Side-chain changes in a minibinder against a Pseudomonadota monooxygenase

The starting design was a 92-residue minibinder that rested two helices, and the loop between them, against a monooxygenase from Pseudomonadota. All complexes described here were modeled, and every binding outcome is a prediction drawn from them rather than a measurement.

Target sequence: MSNSQENRFVGPVLKNSEVGDAIVEAIYEDNNERKIEVEEHASYFRVKVEKECVIRFDTVSQMLGRDVTRADIEANMPSLEGFIRVDSEKMRFLATATDT

Starting binder sequence: NQALLEPPDGKFDPAYALQQIRNAPPSILEEAAREFAAEGEEDIELAEELLEDGVGPSGIDIVADDPEIAAAVRRFFIYFLLRFLVAFLRRQ

A model of the two together, with the target as the first chain:
């Protein structure tokens, strides 16, 4: 039986904020080869990317017009879906725990 | 680096949250509590909206390149569990 998480939508839940907006724009820039859906809610948006979502910190900084840290992104991300992998340059949201 | 259990339907589980908070290293818990005290009411109200929409914390497997990043991400995780727990209790 195949791992059902391989076809899963993953990604952040983001505050409706200047930083949250910049993260959405960065996601469109760096994940443009994948299906992306954004659900808008009163105070947050739910971003869903098929199989894998990448948030690169330098792309968020570009969209925001100032330097962004991982902590800034975390402060604007009250929830998420997927298996998270974090390094100095990016966050990755994966559909399965075995992805690299 | 420990795999986290994924809730069956993505609902917030207060027993799971209490377990994670109880098992957190004291230094991480102290940092998360400081952020909680500083950020206050707006984050709790957002957590209430998320709980109403059925968008609670789901399973998270955290892998980071170095221990400092891993500790920071775990502190972030403990912080929003605290917010969700308070929001959950308010809605009871």

On binder helix 3, D43 formed a salt bridge with target K15, L46 and L50 lay against target Y44 and P78, and E49 and D53 hydrogen-bonded to target S43 and Y44, respectively. The loop ran alongside a target strand, with D61 and V63 pairing with the backbone at target I84 and V86. On helix 4, I69 and V73 covered target V86, while F76 met target E74 and M77. Each trial was compared with the parent sequence, meaning the best design up to that point.

Trial 1 combined L46F, P57L and I60K. L46 had touched target K15, S43, Y44 and P78, P57 had grazed target S79, and I60 had rested on target L80. Predicted affinity fell sharply, and the mutations were dropped. The binder could not be placed reliably, so crowding by the phenylalanine ring or a charge beside target L80 were only possible causes.

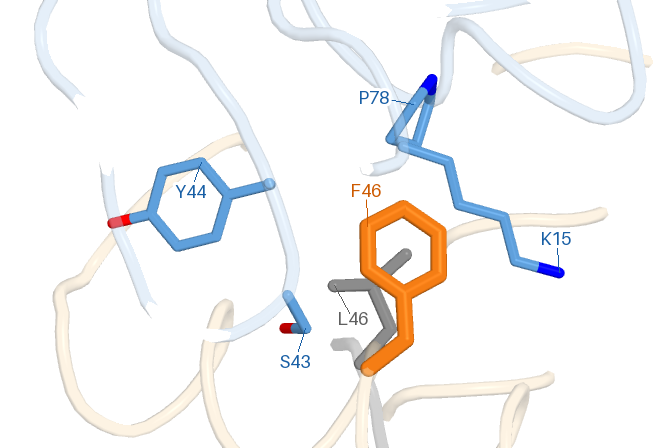
L46F beside target K15, S43, Y44 and P78, with the old side chain gray, the new one orange and target residues blue. Only one of the repeated predictions is pictured each time, with dashes for its possible hydrogen bonds; a bond that most other predictions lack is treated as absent in the text.

Trial 2 made D43E, I62E and D65K. D43 had paired with target K15, I62 had contacted target I84, and D65 had sat near the like-charged target D87. Predicted affinity was lower, and the parent sequence stayed. No dependable complex emerged. Putting a carboxylate against nonpolar I84 may have outweighed any benefit from reversing the charge at binder position 65.

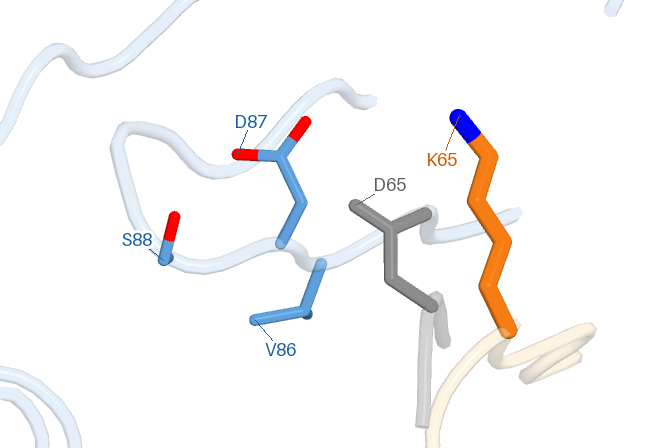
D65K with target V86, D87 and S88.

Trial 3 joined D43E with I60S and Y79R. D43 had bridged to target K15 and I60 had met target L80, while Y79 had no consistent partner. Predicted affinity rose, and all three entered the parent sequence. E43 kept the salt bridge, S60 brushed target G82 and F83, R79 made no lasting contact, and binder L46 lost touch with target Y44. Serine may have suited the loop better, but the contacts did not explain the gain.

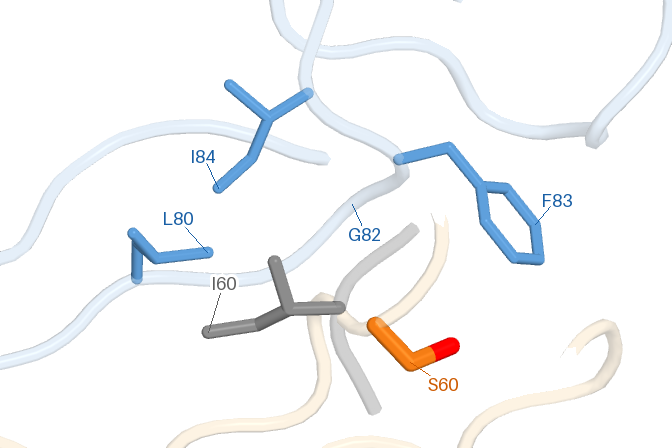
I60S with target L80, G82, F83 and I84.

Trial 4 tested V63D, where valine had made backbone hydrogen bonds with target I84 and V86 and leaned on target R85. Predicted affinity was higher, so D63 was carried forward. Its backbone bonds persisted, and binder I62 and I69 reached target V86 and S88, respectively. Binder D61 and D65 each gave up backbone bonding, but D65 no longer sat close to the charge of target D87. Attraction to the positive R85 may have helped, although D63 formed no salt bridge.

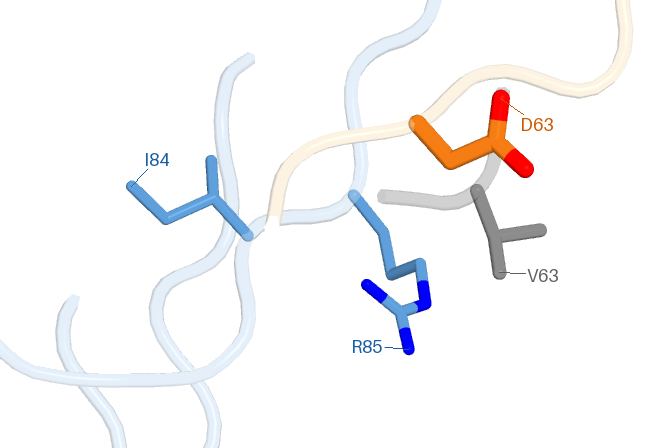
V63D with target I84 and R85.

Trial 5 introduced P7A at a loop proline that had only skimmed target R8. Predicted affinity fell, and proline was retained. Alanine found no stable contact. Because proline restricts the backbone, it may have helped to hold this loop in shape.

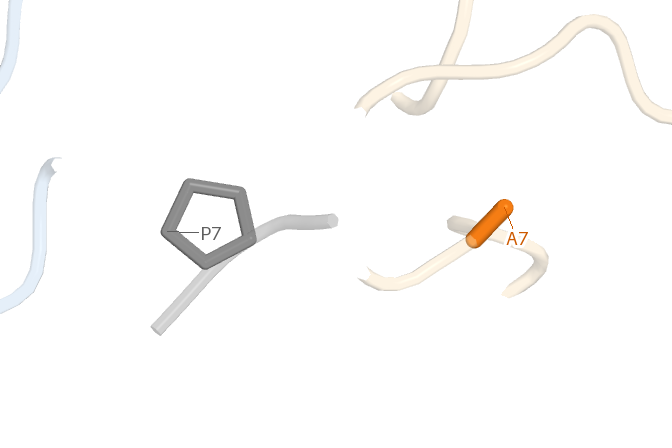
P7A, with the old binder superposed on the new pose.

In trial 6, F80M replaced a helix 4 ring that had lain against target P78, S79 and L80. This raised predicted affinity, and M80 joined the parent sequence. Methionine touched the same residues, while binder L50 gained target V13 and D61 regained its backbone bond to target R85; some other contacts lapsed. A flexible nonpolar chain plausibly fitted this surface better than a rigid ring.

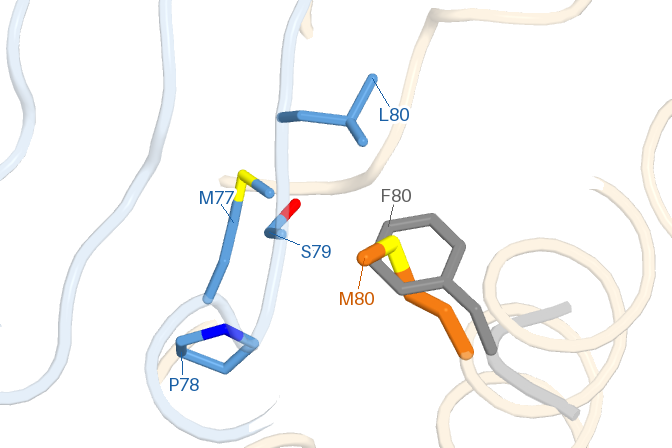
F80M with target M77, P78, S79 and L80.

Trial 7 altered the loop with S58L, D61W and I62M. S58 had paired with the backbone of target L80, D61 had engaged target F83, I84 and R85, and I62 had touched I84. Predicted affinity was about the same, and none was kept. W61 lost the salt bridge to R85 and binder D63 lost its strand pairing, but L58 and S60 bonded to target G82, and M62 bonded to I84 and reached target L94. The gains and losses appeared to cancel.

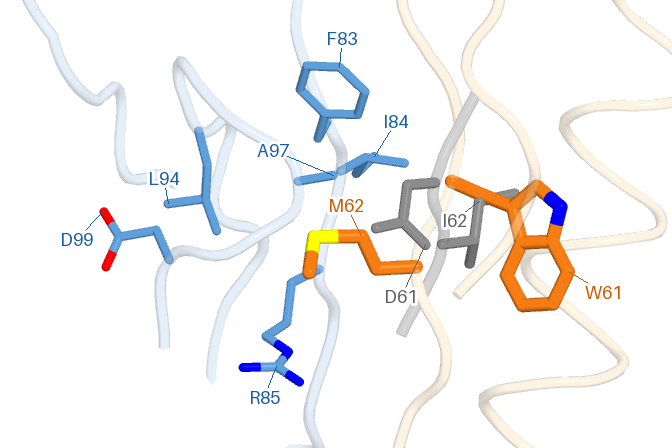
I62M and D61W with target F83, I84, R85 and L94.

Trial 8 comprised E43Q, D65Y and A72N. E43 had held the salt bridge to target K15, D65 had neighbored target D87, and A72 had lightly touched target R70 and E74. Predicted affinity was much lower, and the set was discarded. With no trustworthy placement of the binder, the lost charge at position 43 could not be separated from the added bulk at 65 and 72.

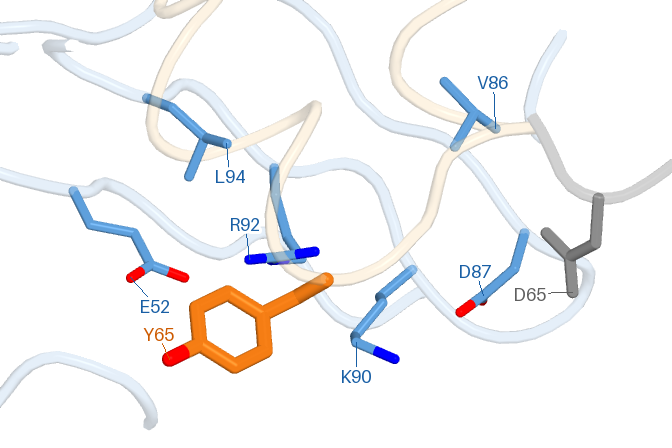
D65Y, superposed on the earlier design's pose, with target V86, D87, K90 and R92.

Trial 9 made D65W alone, replacing the acid that faced target D87. Predicted affinity fell steeply, so aspartate stayed. Tryptophan found no consistent partner, and binder S58 lost its backbone bond with target L80. Removing a like-charge pair was evidently not enough, perhaps because the small aspartate supported the loop's shape ahead of helix 4.

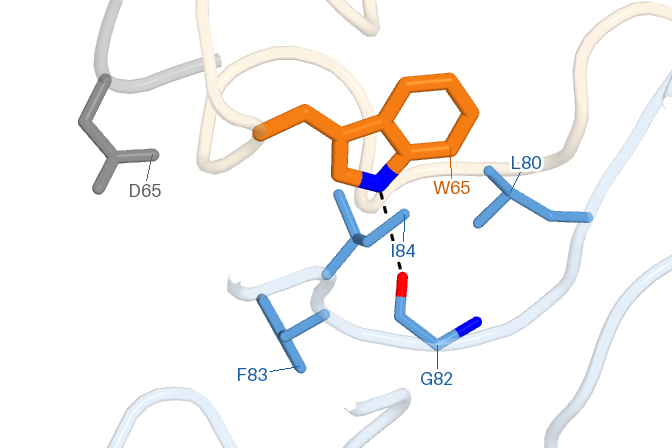
D65W, with the old binder superposed on the new pose, and target L80, G82, F83 and I84.

Trial 10 examined D63N, at a residue that had paired with target I84 and V86 and lain against target R85. Predicted affinity was lower, and D63 remained. Asparagine preserved those contacts, but binder I62 slipped from target I84 and F76 from target L80. Since the two side chains are similar in size, the result suggested that negative charge near R85 was useful.

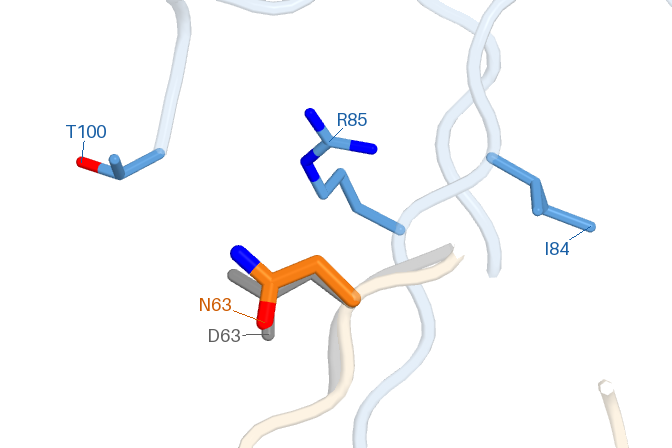
D63N with target I84, R85 and T100.

Trial 11 brought together G56Q, F76N and F77W. G56 had grazed target S79 and L80, F76 had covered target E74, M77 and L80, and F77 had also met L80. Predicted affinity hardly moved, and the parent sequence stood. N76 kept only E74, W77 still touched L80, and Q56 made a backbone hydrogen bond to S79. The other mutations may have offset the loss of the ring at binder position 76.

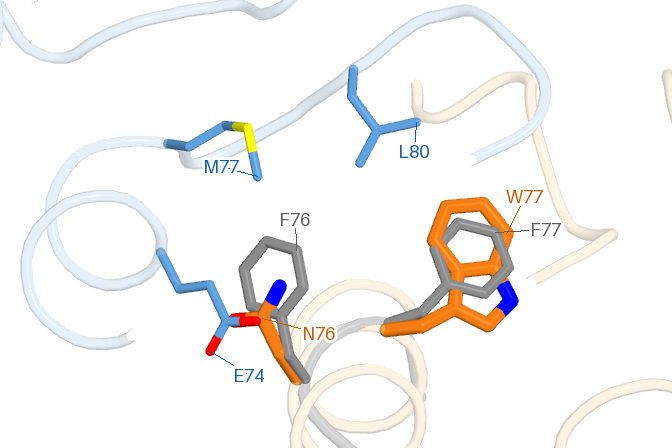
F76N and F77W with target E74, M77 and L80.

Trial 12 applied E49I, D63V and F76W. E49 had bonded to target S43 and touched Y44, D63 had followed the target strand from I84 to V86, and F76 had contacted target E74, M77 and L80. Predicted affinity rose, and all three were adopted. W76 retained the ring's contacts, reached target M91 and hydrogen-bonded to the backbone of E74. I49 made only faint contact, and V63 kept the strand pairing. The larger indole, with its NH donor, was a plausible source of the gain, though it was never tested alone.

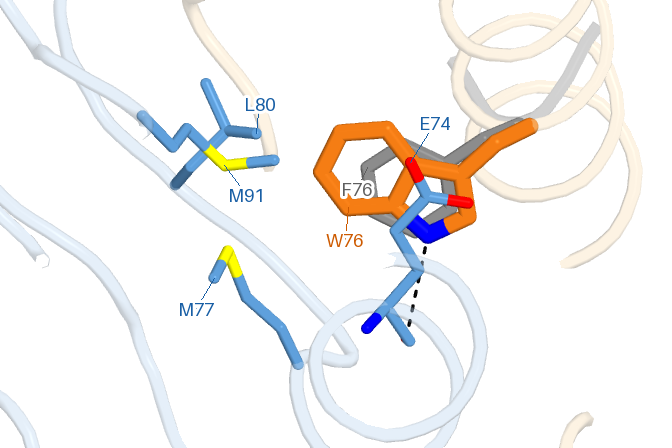
F76W with target E74, M77, L80 and M91.

Trial 13 placed V63W at the valine that had paired with target I84 and V86 and touched R85. Predicted affinity was essentially unchanged, and valine stayed. Tryptophan made the same contacts, probably because the pairing relied on backbone atoms and the extra bulk found nothing new to cover.

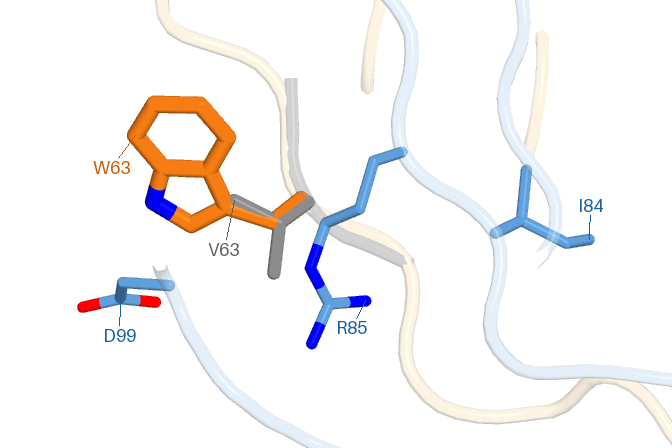
V63W with target I84, R85 and D99.

Trial 14 tried V63I at the same site along target I84, R85 and V86. The variant was about level with the parent sequence in predicted affinity and was not adopted. No contact changed, as might be expected between two similar branched side chains.

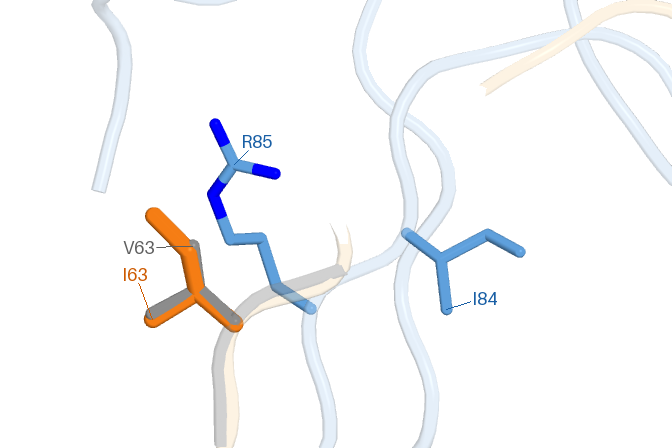
V63I with target I84 and R85.

Trial 15 grouped L46K, V63T and F84D. L46 had rested on target K15 and P78, V63 had followed the target strand, and F84 had contacted target S79. Predicted affinity fell a long way, and none was retained. The binding arrangement was too uncertain to read. Lysine may have repelled target K15, and aspartate would have removed a broad nonpolar surface from helix 4.

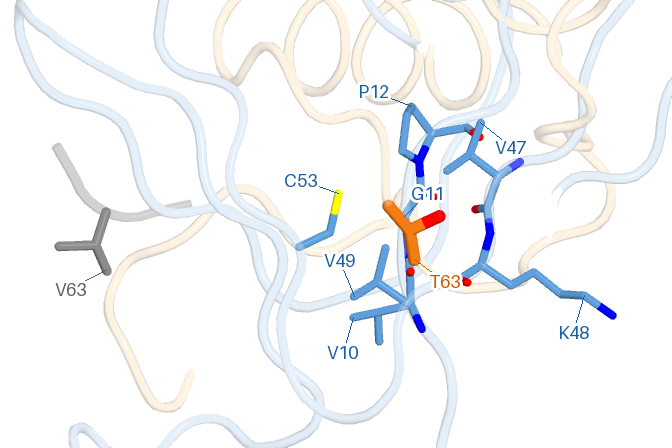
V63T, superposed on the earlier design's pose, with target V10, P12, V47 and V49.

Trial 16 tested P57V, at a proline in glancing contact with target S79 and L80. Predicted affinity held steady, and proline stayed. Valine touched the same residues just as lightly, suggesting that the ring was not essential here. A salt bridge appeared between binder E6 and target R8 without evident benefit.

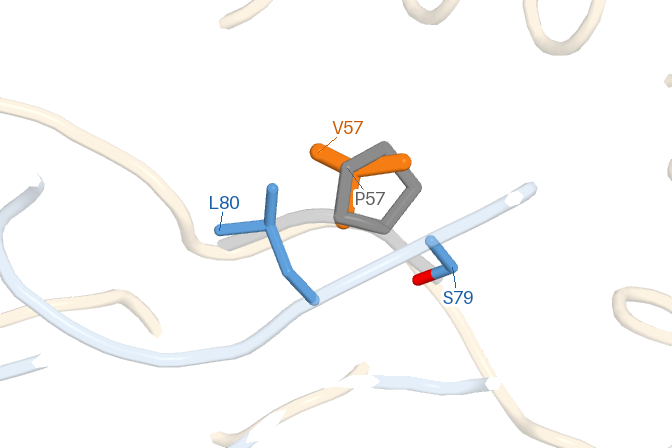
P57V with target S79 and L80.

Trial 17 combined D53R, V63I and V73A. D53 had hydrogen-bonded to target Y44, V63 had paired with the target strand, and V73 had covered target V86. Predicted affinity was far lower, leaving the parent sequence in place, and the modeled complex was unreliable. Because V63I alone had been neutral, the likelier causes were a lost bond to Y44, thinner packing over V86, or both.

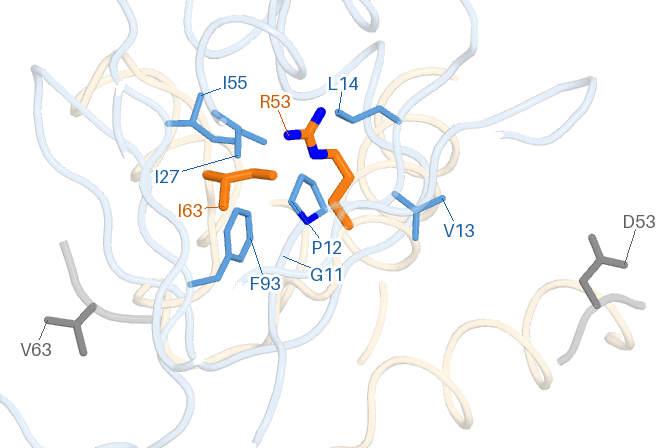
V63I and D53R, superposed on the earlier design's pose, with target P12, V13, L14 and F93.

Trial 18 made D9A, at a loop residue on the fringe of target R46 and E81. There was no clear change in predicted affinity, and D9 was kept. Alanine brushed only E81, while binder V73 gained contact with target R70. The aspartate seemed to contribute little.

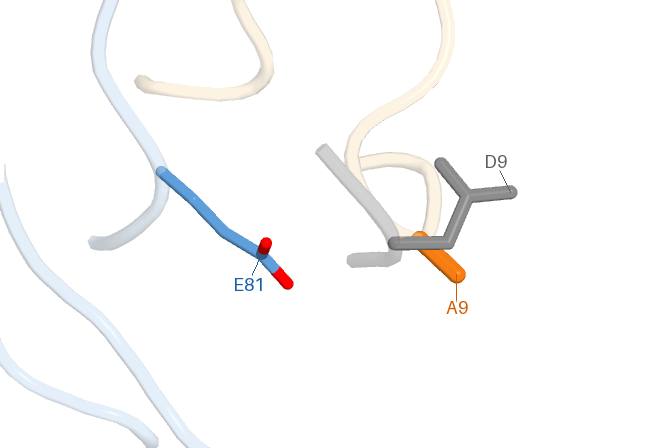
D9A with target E81.

Trial 19 introduced G59Q, where glycine had skimmed target L80 and G82. Predicted affinity remained similar, and the mutation was not taken up. Glutamine lightly touched target G82 and F83, and binder S58, S60 and D61 gained contacts with target E81, G82 and I84, respectively. The loop apparently had room for a side chain here without needing one.

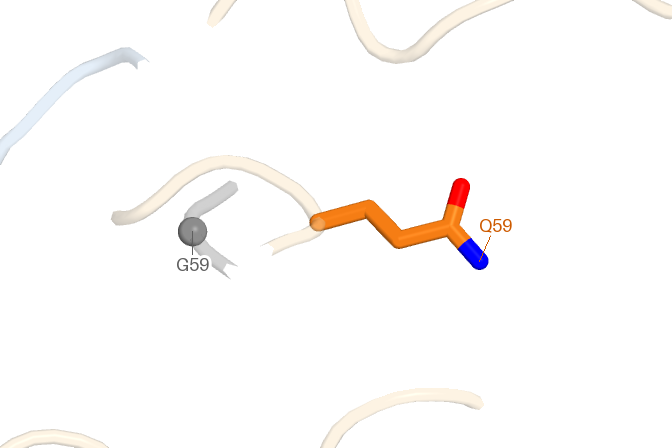
G59Q, with the old binder superposed on the new pose.

The best design overall came from trial 12. It differed from the start by D43E, E49I, I60S, F76W, Y79R and F80M, with position 63 back at valine. Its interface was modeled with confidence, and its predicted affinity was much higher than that of the starting design.

Best binder sequence: NQALLEPPDGKFDPAYALQQIRNAPPSILEEAAREFAAEGEEEIELAEILLEDGVGPSGSDIVADDPEIAAAVRRWFIRMLLRFLVAFLRRQ

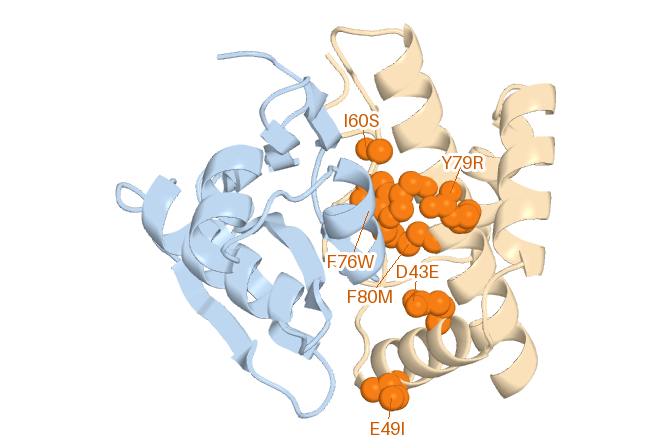
The whole final complex, with the target pale blue, the binder pale orange and side chains that differ from the start as orange spheres.

The predictions favored a binder whose loop paired with the target backbone from S79 to V86, through binder G56, S58, V63 and D65, with D61 bridging to target R85. Binder position 63 accepted valine, isoleucine or tryptophan, although aspartate did better than valine or asparagine in direct comparisons and was never tried alongside W76. On helix 3, the favored pattern was an acid at 43 for target K15, leucines at 46 and 50 around target P78, and aspartate at 53 for target Y44. On helix 4, it was nonpolar I69 and V73 over target V86, aromatic residues at 76, 77 and 84, and a flexible methionine at 80 against target P78 to L80.

The predictions argued against tryptophan at binder position 65 and alanine in place of P7. Less certainly, since these came in combinations, they disfavored charges at binder positions 46, 60, 62 and 84, removal of the acids at 43, 53 and 65, and a smaller residue at 73. Single mutations at the lightly engaged binder positions 9, 57 and 59 left predicted affinity about where it was.